The starting design was a nanobody (VHH) modelled against a DUF7693 domain-containing protein from Pseudomonas, where it sat mainly on the target's strands.

Target sequence: MTATAATVSAREAYQVLKDMALETRVISACAAADDTVSVETDGWRMVLLTQGTVLVGCQHCRSPDGRHGSLDSWQRYGTNPVALMSTWEHAQVERLLSVSQRQLHDTPV

Starting nanobody: EVQLVESGGRLVRTGGSLRLSCAASGDISGVYVVGWFRQAPGKEREVVAEILTDVSSTWHADFVKGRFTISRDNAKNTVYLQMNSLKPEDTAVYYCAAVTLSSEDGAYNHWGQGTQVTVSS

A model of the two together, with the target as the first chain:
């Protein structure tokens, strides 16, 4: 049993990010706001923290079945999902977010 | 424990507008998601909108996009649901709910009592 049997763990969130970097999960919605980028992929929702174009963290993740995880819950275990990513995965996701923001523009809020 | 109290539900005509309020009190320090749900008679409860407490991030279900807007006022510890262009199918009991860090399954673990919204033809 995982300590977060129903909560989204940092490793689950990282796996989604890795799958996006490998393009085995396709970004279906992407919206930037302030220092965040909200993404949807395969029913997952993520709020990513950015500094300009640089991916610096993952603030929040929601699984397709309604489980939530957040930076505060992951920091109890010392890990931000983005910290698990390789340099290549970082660069890939940053590129894909930039491209997806231009192509999938969400409605204004 | 966190406590959530909804207000603002009432009868409105089709095409009208209404703002629901969810006042949070008690130990709110662990709340990281607040959401609005609704349940119409004979239907399953469904999520309408969600807002994060730490950053400016909101989400709205497709069936309300462009019509409903979730927002918050941190000074008042209150989350709002602005409902525009109301339709009869929006008739439901609306619930405010929260996800806290103590949630065992990462699901909503605190719920208000609900406020009735009725949209007439």

All structures and binding outcomes here were computed, and none was measured. Residues are numbered sequentially along each chain, not by an antibody scheme.

In CDR1, Y32 lay against target H60, H68, G69 and S70 and hydrogen-bonded to the H68 backbone, while V33 also touched H68. In CDR2, E50 formed salt bridges with target R45 and R62, W59 rested on R45, and L52, D54, V55 and S57 together covered target V47, Q59 and H60. In CDR3, V99 and G106 met target H68, and L101 reached the target's helical D72 and S73. Each mutant was compared with the reference, meaning the best design up to that point.

## Mutant 1: V99->T

Relative to the starting design, V99->T made the predicted interaction much weaker. The CDR3 valine had rested against target H68, and with threonine the nanobody could not be placed reliably. The two side chains are similar in shape, so exchanging a methyl for a hydroxyl probably put polarity where it was poorly tolerated.

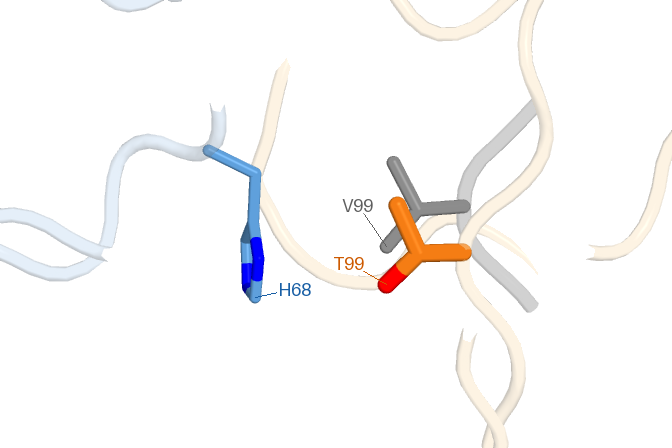
V99->T beside target H68, with the old side chain gray, the new one orange and target residues blue. In every panel, a dashed line is a polar contact in that particular model; the description keeps to bonds found in a majority of the models.

## Mutant 2: V99->K

The effect of V99->K on computed binding was a large reduction. Again, no dependable complex emerged to replace the one with valine on target H68. Lysine is long and charged, and together with threonine it suggested that this spot preferred a compact, nonpolar side chain. V99 stayed.

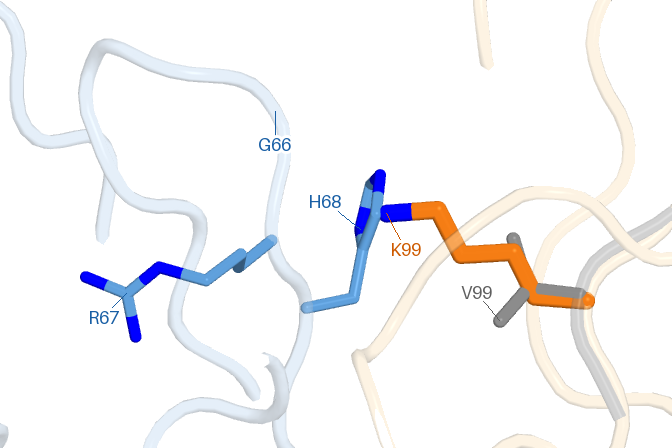
V99->K laid onto the reference pose, with target G66, R67 and H68.

## Mutant 3: D54->S

D54->S was predicted to be beneficial for binding relative to the reference. The CDR2 aspartate had hydrogen-bonded to target Q59, but sat close to another negative charge, target D72. Serine kept the hydrogen bond without the charge, so relief of repulsion was the likely cause. This mutant became the reference.

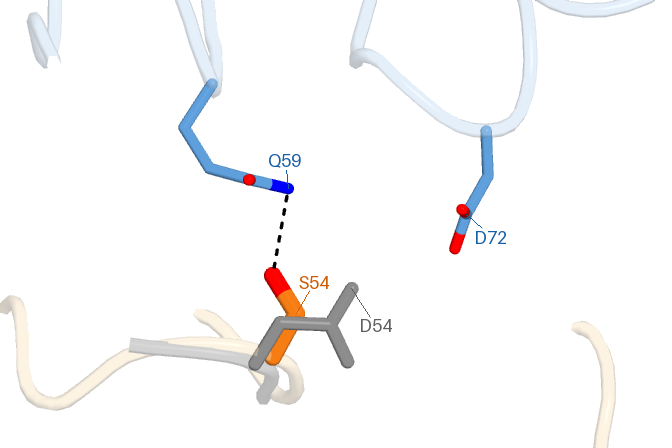
D54->S with target Q59 and D72.

## Mutant 4: D105->E

Against the new reference, D105->E made the modelled interaction weaker. Both acids lay against A5, in a loop near the target's N-terminus. The swap lengthened this CDR3 side chain while preserving its charge and partner, and the contacts did not explain the loss.

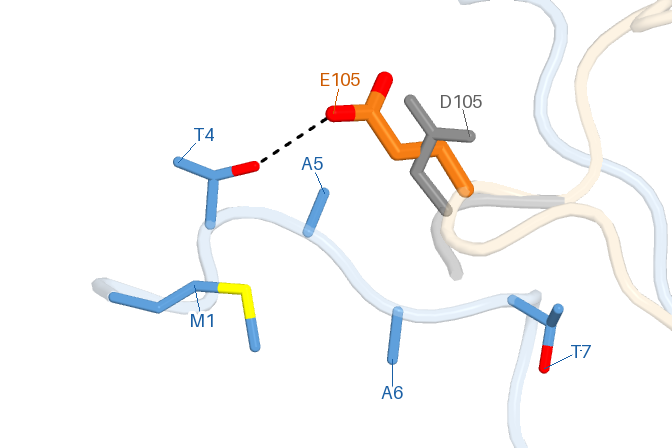
D105->E near target M1, T4, A5, A6 and T7.

## Mutant 5: S54->G

Judged against the reference, the effect of S54->G was a reduction in predicted binding. Serine's hydrogen bond to target Q59 disappeared, and glycine only grazed that residue. Being uncharged was apparently not enough here: the hydroxyl seemed to contribute, and glycine may also have loosened the loop. S54 was retained.

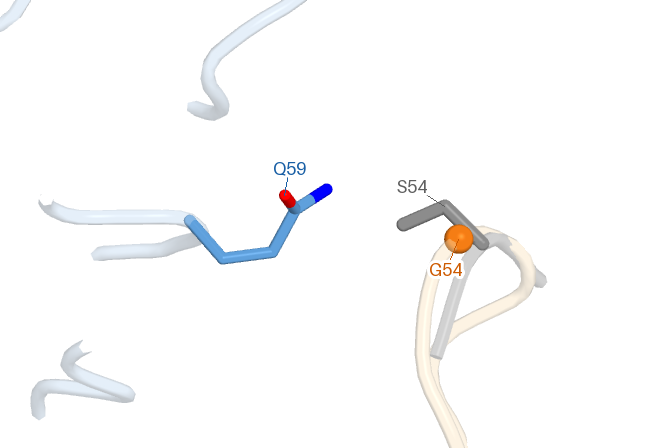
S54->G beside target Q59.

## Mutant 6: V55->L

V55->L was computed to be detrimental to binding. Leucine leaned on target Q59 from CDR2 as valine had, but elsewhere binder Y32 lost its contact with target H60. The larger side chain may have nudged the nanobody enough to disturb the neighbouring loop.

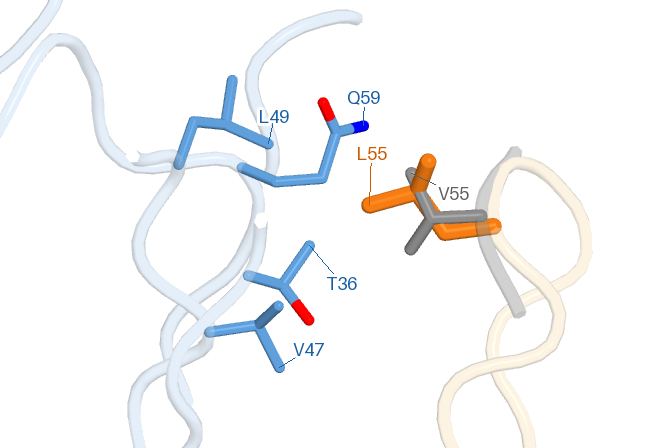
V55->L among target T36, V47, L49 and Q59.

## Mutant 7: D105->Y

D105->Y weakened the predicted interaction relative to the reference. Tyrosine still touched target A5, but the adjacent binder residue, E104, lost its main-chain hydrogen bond with target T7. Both replacements at 105 were larger than aspartate, so a short side chain may have let this part of CDR3 lie better along the target loop.

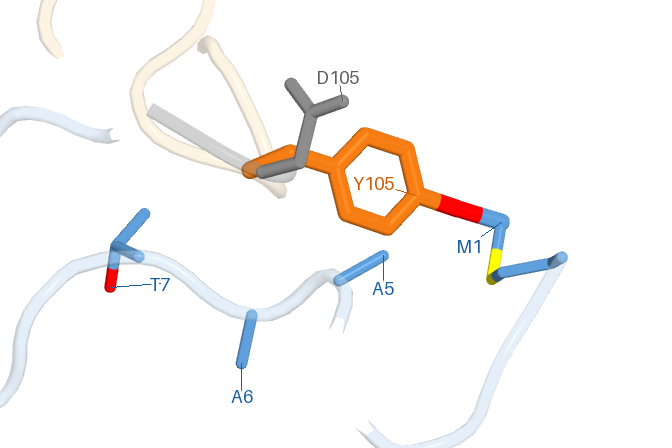
D105->Y near target M1, A5, A6 and T7.

## Mutant 8: Y32->N

The effect of Y32->N on modelled binding was a large reduction. Tyrosine had spread over target H60, H68, G69 and S70 and hydrogen-bonded to the H68 backbone. The asparagine mutant gave no trustworthy placement, which left it unclear whether the trouble lay in losing tyrosine or in introducing an amide.

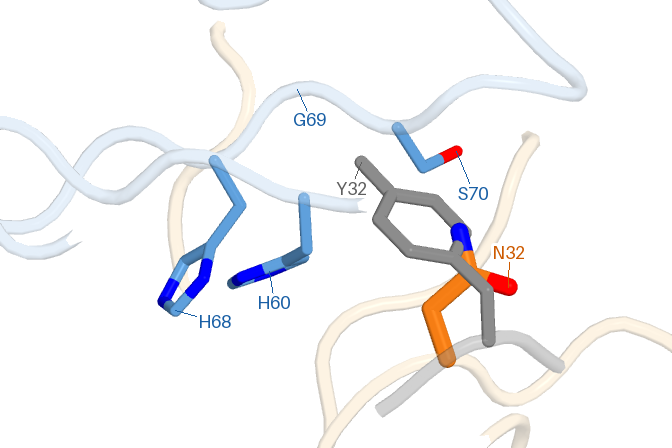
Y32->N with target H60, H68, G69 and S70.

## Mutant 9: T58->W

T58->W was expected to hurt binding relative to the reference. The CDR2 threonine had only brushed V109, the target's last residue. Tryptophan lay against target P108 and hydrogen-bonded to its backbone, and binder S57 gained a hydrogen bond to target S38. These added contacts did not account for the poorer result, and T58 stayed.

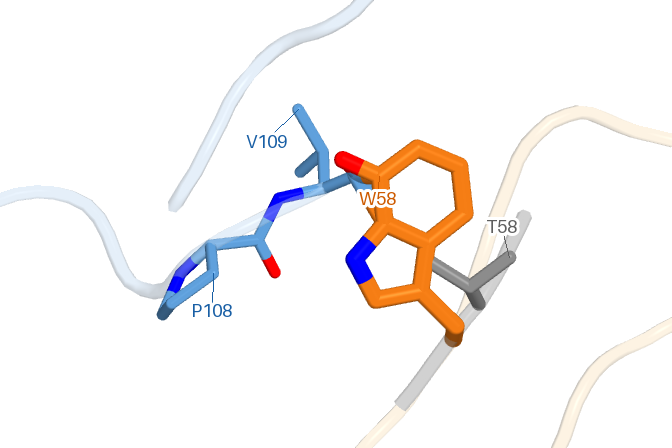
T58->W beside target P108 and V109.

## Mutant 10: E50->Y

Relative to the reference, E50->Y made the computed interaction far weaker. Glutamate had paired with R45 and R62 on the target's strands, whereas the mutant had no convincing bound arrangement. A bulky, neutral ring cannot form those salt bridges, which probably helped anchor CDR2.

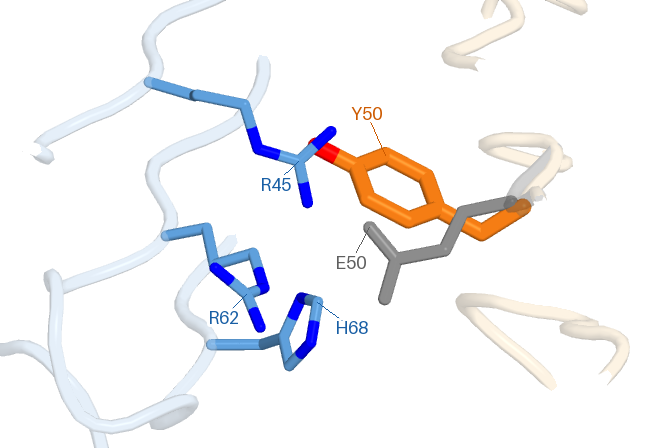
E50->Y laid onto the reference pose, with target R45, R62 and H68.

## Mutant 11: W59->E

The effect of W59->E was a steep fall in predicted binding. Tryptophan had covered target R45 and V109, and with glutamate the complex could not be modelled with confidence. An acid might seem a natural partner for arginine, but the result suggested that the broad indole surface mattered more here than another negative charge.

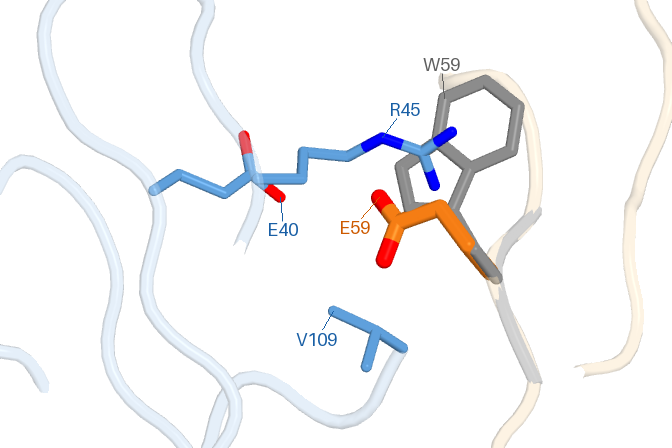
W59->E laid onto the reference pose, with target E40, R45 and V109.

## Mutant 12: A107->L

A107->L was predicted to benefit binding. Alanine in CDR3 had scarcely reached target G66, while leucine settled against both G66 and R67. Binder E50 also gained a hydrogen bond to target H68. The longer nonpolar side chain probably filled unused space and improved the seating. The reference now carried D54->S + A107->L.

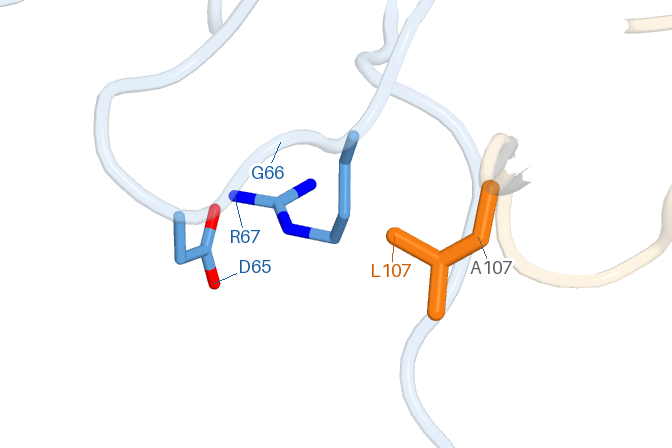
A107->L with target D65, G66 and R67.

## Mutant 13: L107->V

Compared with that reference, L107->V made the modelled interaction weaker. Valine lost the contact with target R67 and only skimmed G66, much as alanine had. This implied that leucine's reach counted, beyond its hydrophobicity, and L107 was kept.

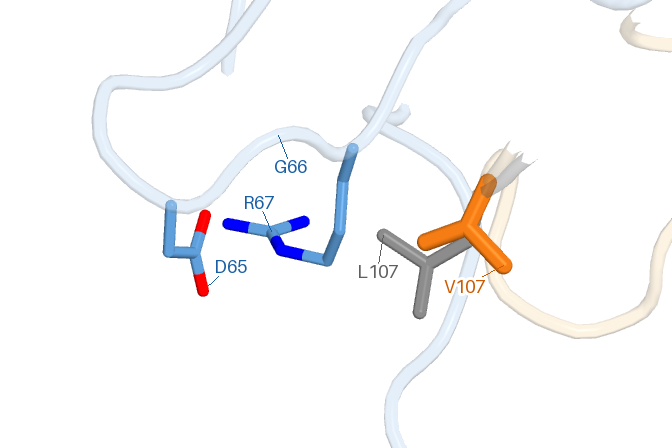
L107->V with target D65, G66 and R67.

## Mutant 14: Y32->T

The effect of Y32->T on computed binding was roughly neutral. Tyrosine's broad contact with target H60, H68, G69 and S70 shrank to a light touch on S70. Binder V33 gained a contact with target H60, which may have compensated. The ring therefore looked dispensable in this background, though asparagine had been tested on an earlier reference and was not strictly comparable. The reference kept Y32.

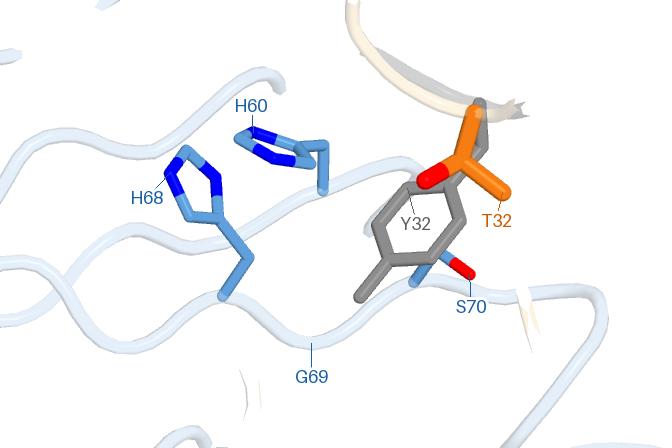
Y32->T with target H60, H68, G69 and S70.

## Mutant 15: Y108->E

Y108->E was predicted to be strongly detrimental to binding. The CDR3 tyrosine had pressed against target H68, and the glutamate mutant found no reliable position on the target. As with lysine at binder position 99, a charged group seemed a poor substitute for the packing surface around this histidine.

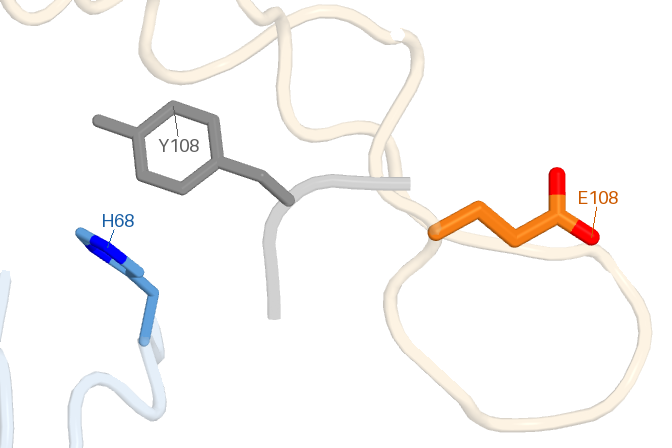
Y108->E laid onto the reference pose, with target H68.

## Mutant 16: G106->L

Relative to the reference, G106->L made the expected interaction much weaker. Glycine had formed a main-chain hydrogen bond with target H68, and leucine left the binding mode unresolved. Such a close approach probably left no room for a large side chain, or needed a backbone shape that glycine adopts more easily.

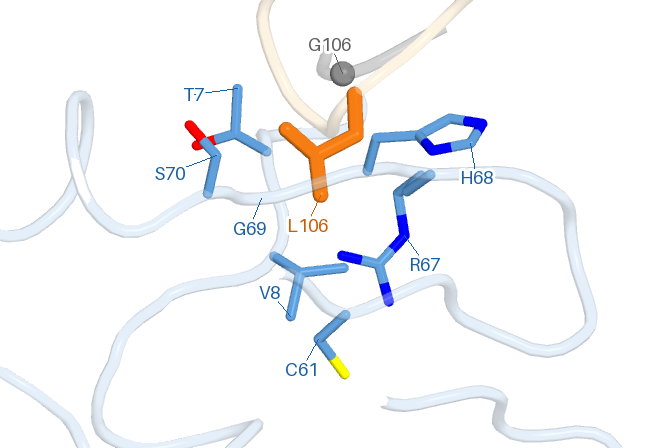
G106->L laid onto the reference pose, with target T7, V8, C61, R67, H68, G69 and S70.

## The best design and what the target favored

The top-ranked variant was D54->S + A107->L. Its predicted binding was far better than that of the start, and its interface was modelled with moderate confidence.

Final nanobody: EVQLVESGGRLVRTGGSLRLSCAASGDISGVYVVGWFRQAPGKEREVVAEILTSVSSTWHADFVKGRFTISRDNAKNTVYLQMNSLKPEDTAVYYCAAVTLSSEDGLYNHWGQGTQVTVSS

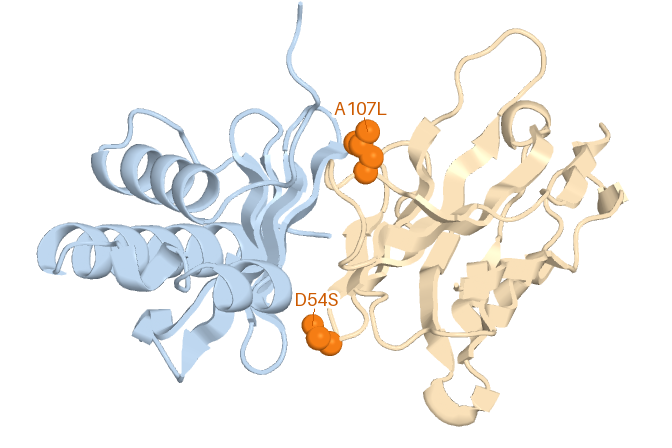
The whole final complex, with the target pale blue, the binder pale orange and the changed side chains, S54 and L107, as orange spheres.

The predictions favored a binder that enclosed target H68, using a compact nonpolar residue at 99, tyrosine at 108 and glycine at 106 for backbone pairing. At the target's arginines, they favored glutamate at 50 to bridge R45 and R62, and tryptophan at 59 to cover R45. Binder position 54 did best with a small, neutral hydrogen-bonding partner for target Q59, and 107 with a hydrophobic side chain long enough to reach target G66 and R67. Position 32 accepted tyrosine or threonine, but fared badly with asparagine.

They disfavored an acid near target D72, polar or charged replacements at binder 99, and glutamate in place of the rings at 59 and 108. Extra bulk at 55, 58, 105 or 106 also lowered predicted binding, even where it added contacts.